# A minibinder along the strand edge of an acyl-CoA thioester hydrolase

A tyrosine on an exposed strand marks the site studied here, on an acyl-CoA thioester hydrolase from Alphaproteobacteria. The starting design, a 63-residue minibinder, approached it with both a helix and a strand. All structures were models, and every gain, loss or tie in binding was computed rather than measured.

Target sequence: MTQQNKAILTHRSTVQQWECDHMGHLNVRNYMAKFDDAAWSFLAVLGINKAYFSERNGGVAAVDHHVTYQQELLPGDCVEIHSRLALFEGKKFKMVHVMSNAVTGAKVSQCELFGVHMDQKERRAVNFPDDILANAQPYLTSAQDVAAQ

Starting binder sequence: SFAEDIAEEVLENADELARSLLVPGFDEKDISLEIEIYFDPELGENAVDVRLKVEVKPSDESN

The two are predicted to dock like this:
């Protein structure tokens, strides 16, 4: 199947001068900060937010990032990130974040993030609650593994 | 070049990148970070791939 799961807008900003180094472009740490914002924005949509941590003793850990840096971003550039779920089942999830120049449409970077759901007291991976898995399903409805669906 | 700048910046900021990946309740002594950097011209001139892997150390290593 060539269809991809639904992507949503998870981050928009303008590159600030202080986010750039003396070479005049957005520093790697600020690409990552924007990807982190996008990841938490999507998790909040699924119900994994501040109240979730305190009320349900749960959290998430990002354990593998594959980041592609393809174009620099300069002060004043407008940035958007669109994110999709590639996997959300059991205790595991994968998100794909695509960073674009909002004016030109050019893809400047991508982050494939693999993570796990954690029990914060026991500090080990545990299954997502059923309601969280259900919240994720609309974002996983494309036919990624089933040809006739 | 942009690719060289990115590779240098990843190495210079490794500790900060590791801390940004932490889950509440962990600190940097509880994790190790593996970094792999690839230059791949098929993705675009001066494009670079970075893989960041985080491993949580067993809690008894803190003793």

The binder's third strand paired with the target's backbone from Val63 to that tyrosine, Tyr69. Its first helix lay against target His25, Val28 and Arg29, and the following loop reached toward target Arg123. All substitutions were in the binder, and each variant was made from and compared with the current lead, initially the starting design.

## The binder's sheet

Phenylalanine 26 to methionine in the first strand, with lysine 53 to glutamate in the third, was predicted to be neutral. Methionine only grazed target Met118 and Arg123, where the ring had packed, and Glu53 put a negative charge near target Asp64. Neither apparent drawback displaced the pair's score appreciably.

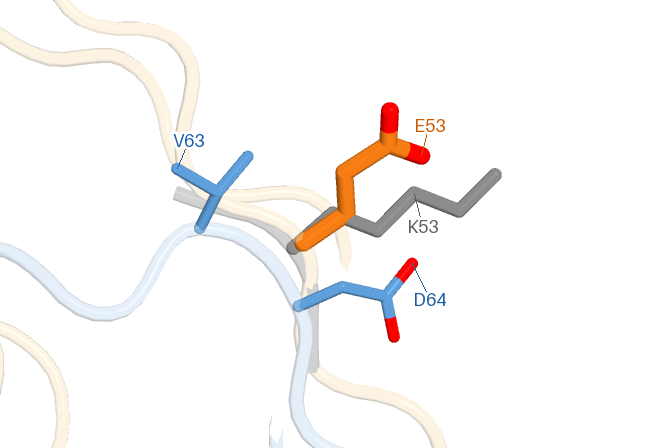
Lysine 53 to glutamate near target Val63 and Asp64, with the old side chain gray, the new one orange and target residues blue. Throughout, dashed lines are the polar contacts of just the one model drawn; the text counts only contacts that most of the models share.

Phenylalanine 26 to tyrosine, made alone, left computed binding about the same. The ring still rested on target Arg123 but no longer on Met118, and the added hydroxyl gained no hydrogen bond to the target.

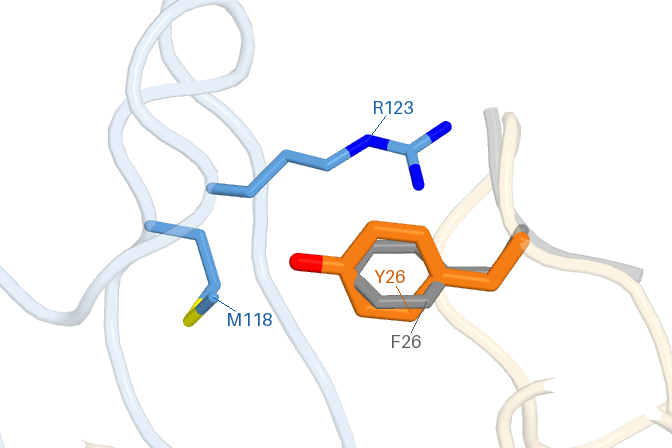
Phenylalanine 26 to tyrosine, with target Met118 and Arg123.

Leucine 43 to tyrosine, in the loop before the third strand, was combined with valine 48 to leucine and lysine 53 to serine in that strand. The variant scored level with the current lead. Tyr43 lay against target Thr68 and Gln70 but lost the backbone hydrogen bond to Gln70. Leu48 kept its backbone pairing with target Tyr69 without packing on it, while Ser53 hydrogen-bonded to target Asp64. Gains and losses may have cancelled.

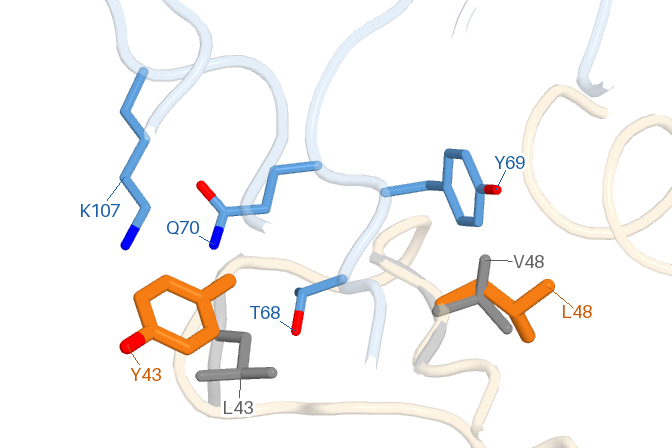
Valine 48 to leucine and leucine 43 to tyrosine, with target Thr68, Tyr69 and Gln70.

## The first helix and the strand contacts

Glutamate 9 to asparagine in the first helix, with valine 48 to isoleucine, left predicted affinity essentially unchanged. Glu9 had hydrogen-bonded to target His25 and the Val28 backbone, despite lying near the similarly charged Asp21. The variant could not be placed reliably, so its contacts were unknown.

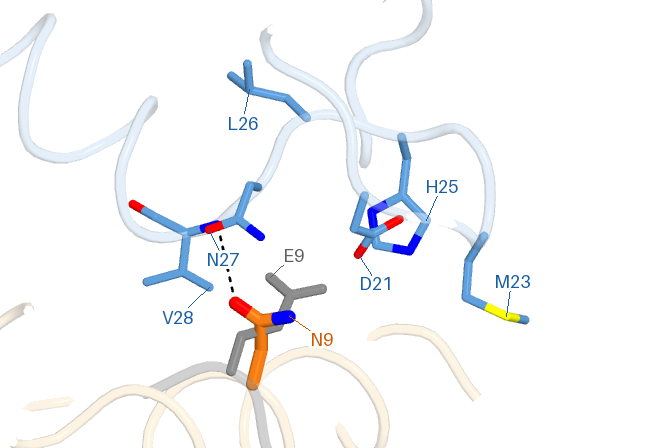
Glutamate 9 to asparagine, with target Asp21, His25, Asn27 and Val28.

Glutamate 16 to lysine, later in the helix, was predicted to be neutral. Glu16 had leaned on target Arg29, whereas lysine found no lasting partner, as might be expected between positive side chains. That contact seemed to contribute little in this pose.

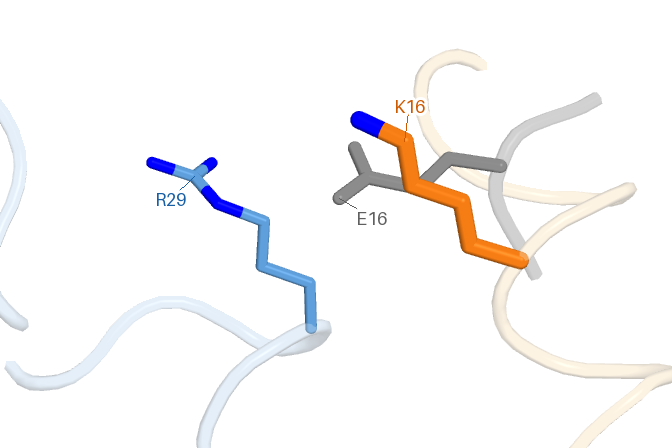
Glutamate 16 to lysine, with target Arg29.

With glutamate 9 to isoleucine and valine 50 to lysine, predicted affinity fell. Val50 had paired with target Val67 and packed against Tyr69. A charge at that nonpolar contact could be costly, as could losing the hydrogen bonds of Glu9, but the pose was uncertain and neither substitution was tested alone.

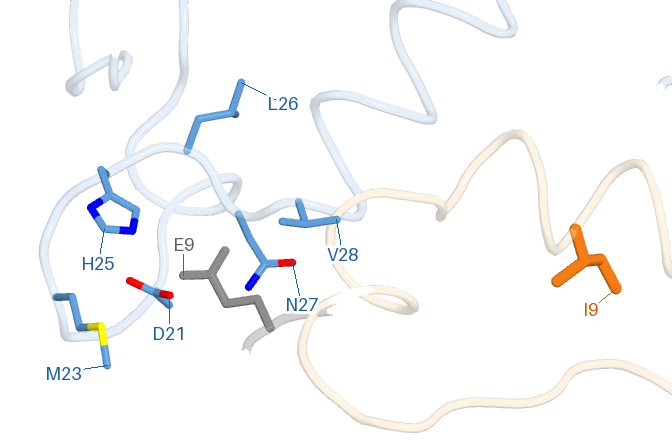
Glutamate 9 to isoleucine, with the variant laid onto the earlier design's pose near target Asp21, His25 and Val28.

Isoleucine 6 to methionine and glutamate 9 to aspartate, both in the helix, scored about even with the current lead. Ile6 had nestled against target Val28 and Tyr69. Methionine preserved its nonpolar character and aspartate the charge at position 9, but the model was too uncertain to show their contacts.

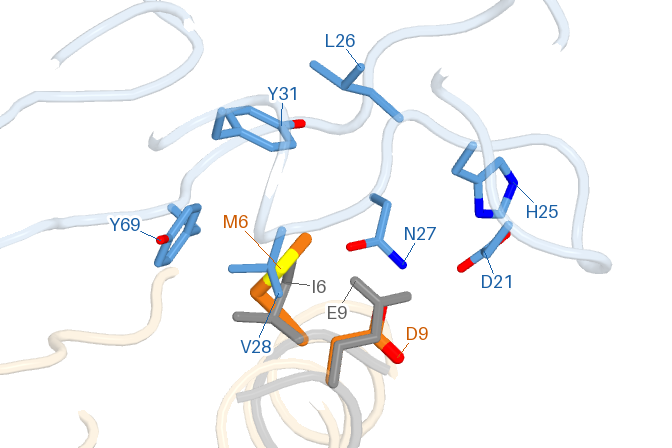
Glutamate 9 to aspartate and isoleucine 6 to methionine, with target Asp21, His25, Val28 and Tyr69.

## Around Arg123 and Arg29

Phenylalanine 26 to valine made little difference to computed binding. The smaller side chain lost target Met118 and only brushed Arg123. Together with the methionine and tyrosine results, this suggested that the starting pose depended little on this ring.

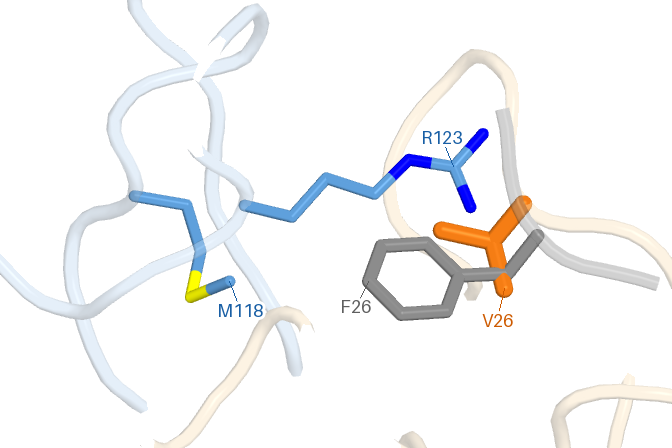
Phenylalanine 26 to valine, with target Met118 and Arg123.

Asparagine 13 to methionine in the helix, with aspartate 30 to proline in a loop, was predicted to be neutral. Met13 exchanged a hydrogen bond to target Arg29 for packing against Val28 and Arg29, apparently an even trade. Asp30 had scarcely reached target Arg123, so proline had little contact to lose.

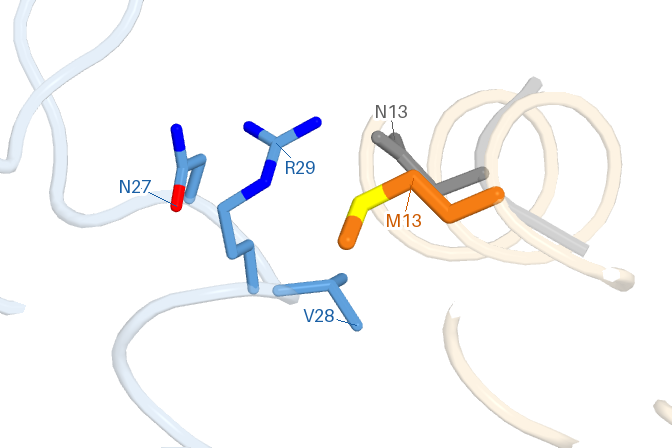
Asparagine 13 to methionine, with target Asn27, Val28 and Arg29.

Predicted affinity also held steady with asparagine 13 to glutamine, glutamate 16 to aspartate and, in the third strand, leucine 52 to glutamine. Gln13 hydrogen-bonded to target Asn27 and the Arg29 backbone, while the shorter Asp16 lost touch with Arg29. Gln52 stopped packing on target His65 but kept the backbone pairing, which does not involve the side chain.

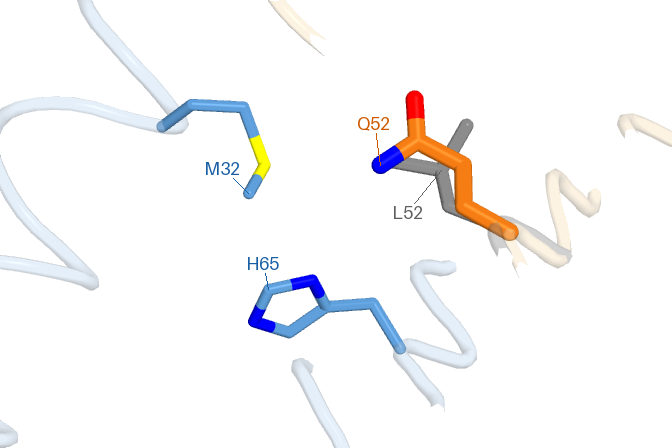
Leucine 52 to glutamine, with target Met32 and His65.

## The loop beside Gln70 and Gln71

Leucine 43 to threonine sent computed binding up sharply. Leucine had packed on target Thr68 and made a backbone hydrogen bond to Gln70, whereas the smaller, polar threonine rested against Gln71.

Distant contacts changed too. Binder Ser20 gained a hydrogen bond to target Asp36, and binder Leu21 moved from target His65 to Ala39 and Trp40. The binder's Gly25 lost its hydrogen bond to target Arg123, and its Arg51 lost a salt bridge to target Asp64. Less bulk at position 43 may have let the binder settle differently, which would fit the neutral result for the variant carrying tyrosine. The threonine variant became the current lead.

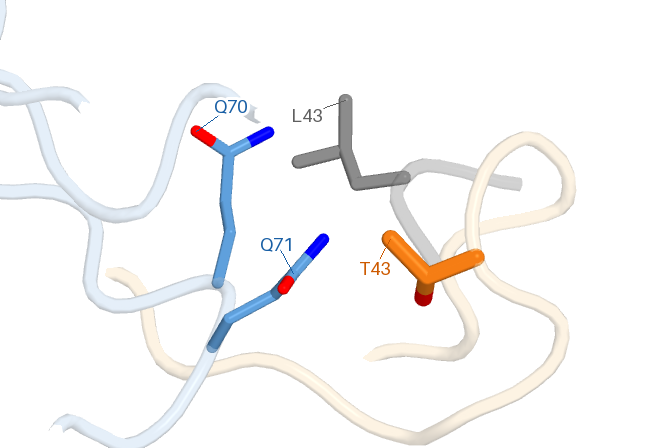
Leucine 43 to threonine near target Gln70 and Gln71, with the old binder laid onto the new pose.

## The helix face from position 2 to position 16

Glutamate 9 to aspartate, now with lysine 57 to valine in the third strand, was predicted to bind more tightly. Asp9 stayed near target Asp21 and against Val28, but lost contact with Asn27 and the hydrogen bond to the Val28 backbone. Position 57 had no stable target contact before or after. The contacts did not explain the gain, and both substitutions were carried forward.

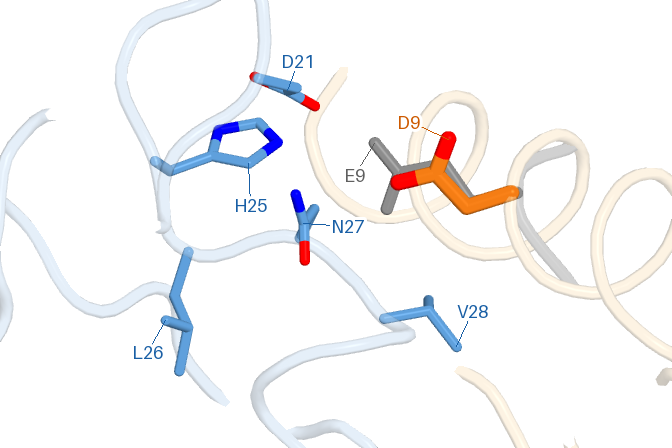
Glutamate 9 to aspartate, with target Asp21, His25, Asn27 and Val28.

Glutamate 16 to aspartate, this time alone, was predicted to be deleterious. In the current lead, Glu16 both packed on target Arg29 and formed a salt bridge with it. Aspartate kept only the salt bridge, while binder Ser20 lost its hydrogen bonds to target Asp36 and His65. The longer side chain seemed to matter in this pose, although it had been dispensable in the starting one.

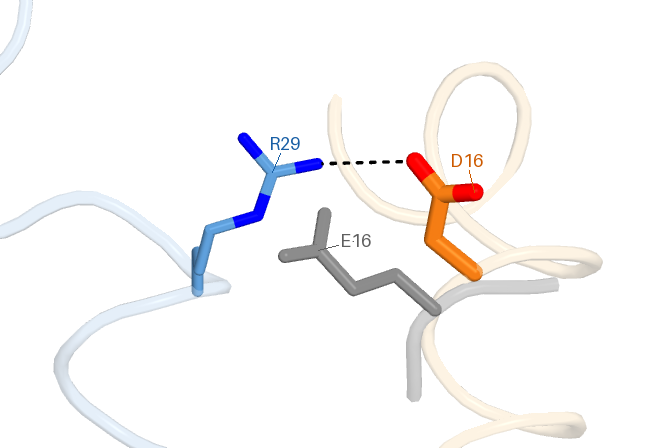
Glutamate 16 to aspartate, with target Arg29.

Phenylalanine 2 to arginine, at the start of the helix, scored below the current lead. The ring had packed among target His25, Tyr69, Gln71 and Glu72. Arginine touched only Glu72 and formed no salt bridge with it, suggesting that this patch favored a broad nonpolar face over a complementary charge.

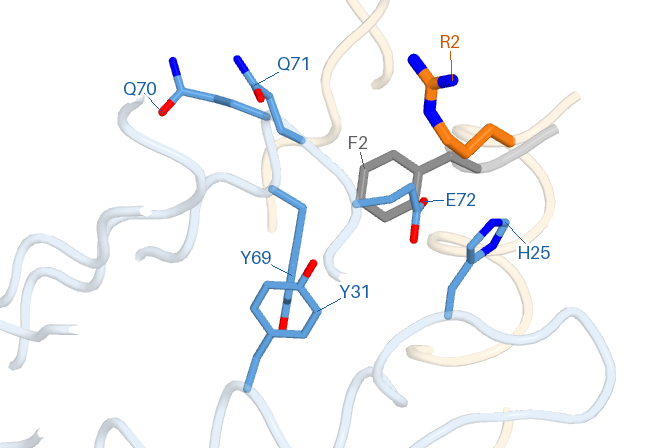
Phenylalanine 2 to arginine, with target His25, Tyr69, Gln71 and Glu72.

## Gln70, Val28 and the paired strand

With aspartate 40 to leucine in the second strand, predicted affinity fell steeply. Asp40 had hydrogen-bonded to target Gln70, which a leucine side chain cannot do, and Leu40 merely skimmed Thr68. Binder Ser20 again lost its hydrogen bonds to target Asp36 and His65, and binder Leu21 returned to His65. Asp40 may therefore have helped hold the whole pose.

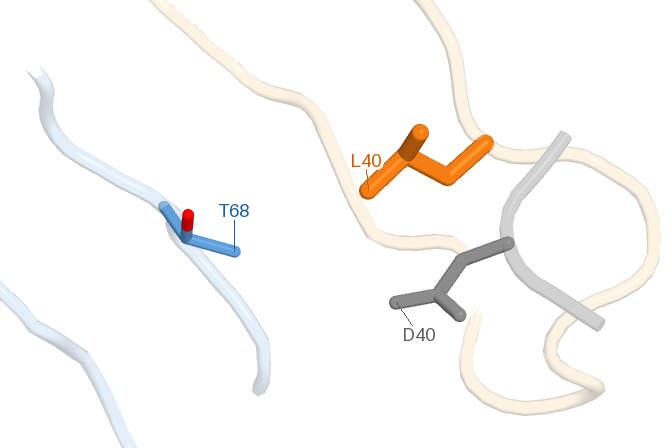
Aspartate 40 to leucine near target Thr68, with the old binder laid onto the new pose.

Aspartate 9 to leucine with glutamate 16 to aspartate was predicted to bind much more weakly. Leu9 removed the like-charge pairing with target Asp21 and still packed on Val28, but Asp16 lost target Arg29 altogether, and binder Phe2 and Asp5 no longer packed on target His25. The drop exceeded that for Asp16 alone, suggesting that leucine added to the cost.

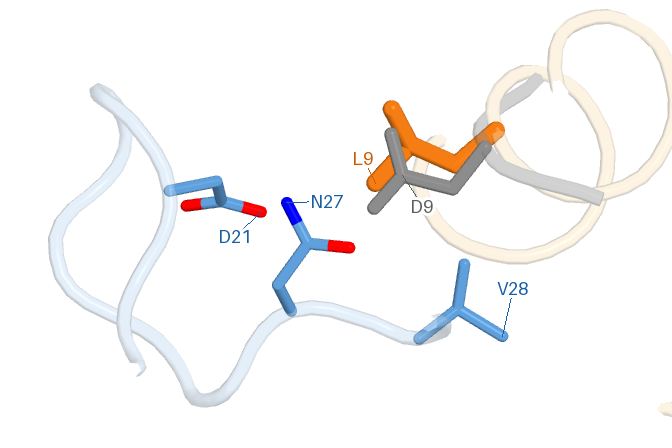
Aspartate 9 to leucine, with target Asp21, Asn27 and Val28.

Aspartate 9 to glycine was combined with aspartate 49 to glutamate and valine 54 to asparagine, both in the third strand. Computed binding went up. Gly9 removed a negative charge near target Asp21 and hardly contacted Val28. Glu49 kept the hydrogen bond and packing with target His66. Asn54 retained the backbone pairing with target Val63, packed against it and added a hydrogen bond to the Ala62 backbone. Charge relief and the new bond were both plausible contributors, but could not be separated. All three substitutions were retained.

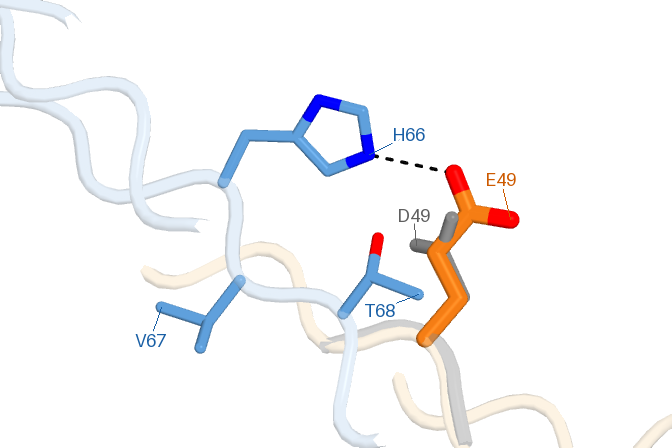
Aspartate 49 to glutamate, with target His66, Val67 and Thr68.

## The assembled interface

This last variant was the best overall, scoring far above the starting design with a confidently modelled interface. It differed from the start at Gly9, Thr43, Glu49, Asn54 and Val57.

Final binder sequence: SFAEDIAEGVLENADELARSLLVPGFDEKDISLEIEIYFDPETGENAVEVRLKNEVVPSDESN

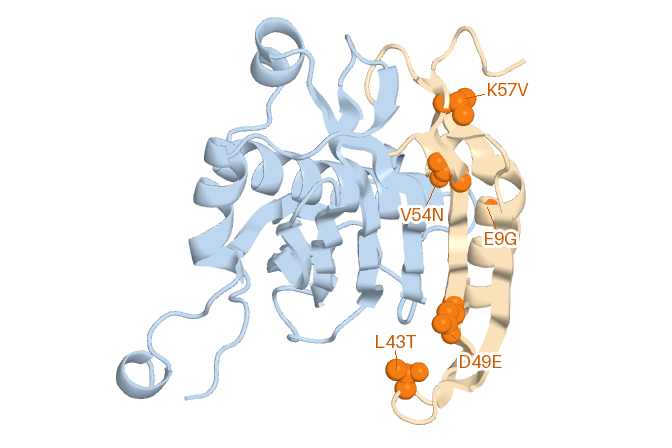
The final complex, with the target pale blue, the binder pale orange and side chains that differ from the start as orange spheres.

The predictions favored a binder strand paired with target Val63, His65, Val67 and Tyr69, with nonpolar side chains around Tyr69, as supplied by binder Phe2, Ile6, Val48 and Val50. Beside target Gln70 and Gln71, they favored small, polar threonine at binder position 43 and a hydrogen-bonding aspartate at 40. That pose also preferred the reach of glutamate at 16 toward target Arg29.

In the final model, binder Ser20 hydrogen-bonded to target Asp36 and His65, and binder Leu21 filled a hydrophobic patch formed by target Ala39, Trp40, Leu43, Val60 and Leu113. Neither was substituted, so their importance was inferred. Binder positions 13, 26 and 53 appeared tolerant, though they were tested only in the starting pose.

The predictions argued against arginine at binder position 2, leucine at 40 and shortening Glu16 once its salt bridge had formed. Less certainly, since they came with other substitutions, lysine at 50 and bulky hydrophobic side chains at 9 were also disfavored.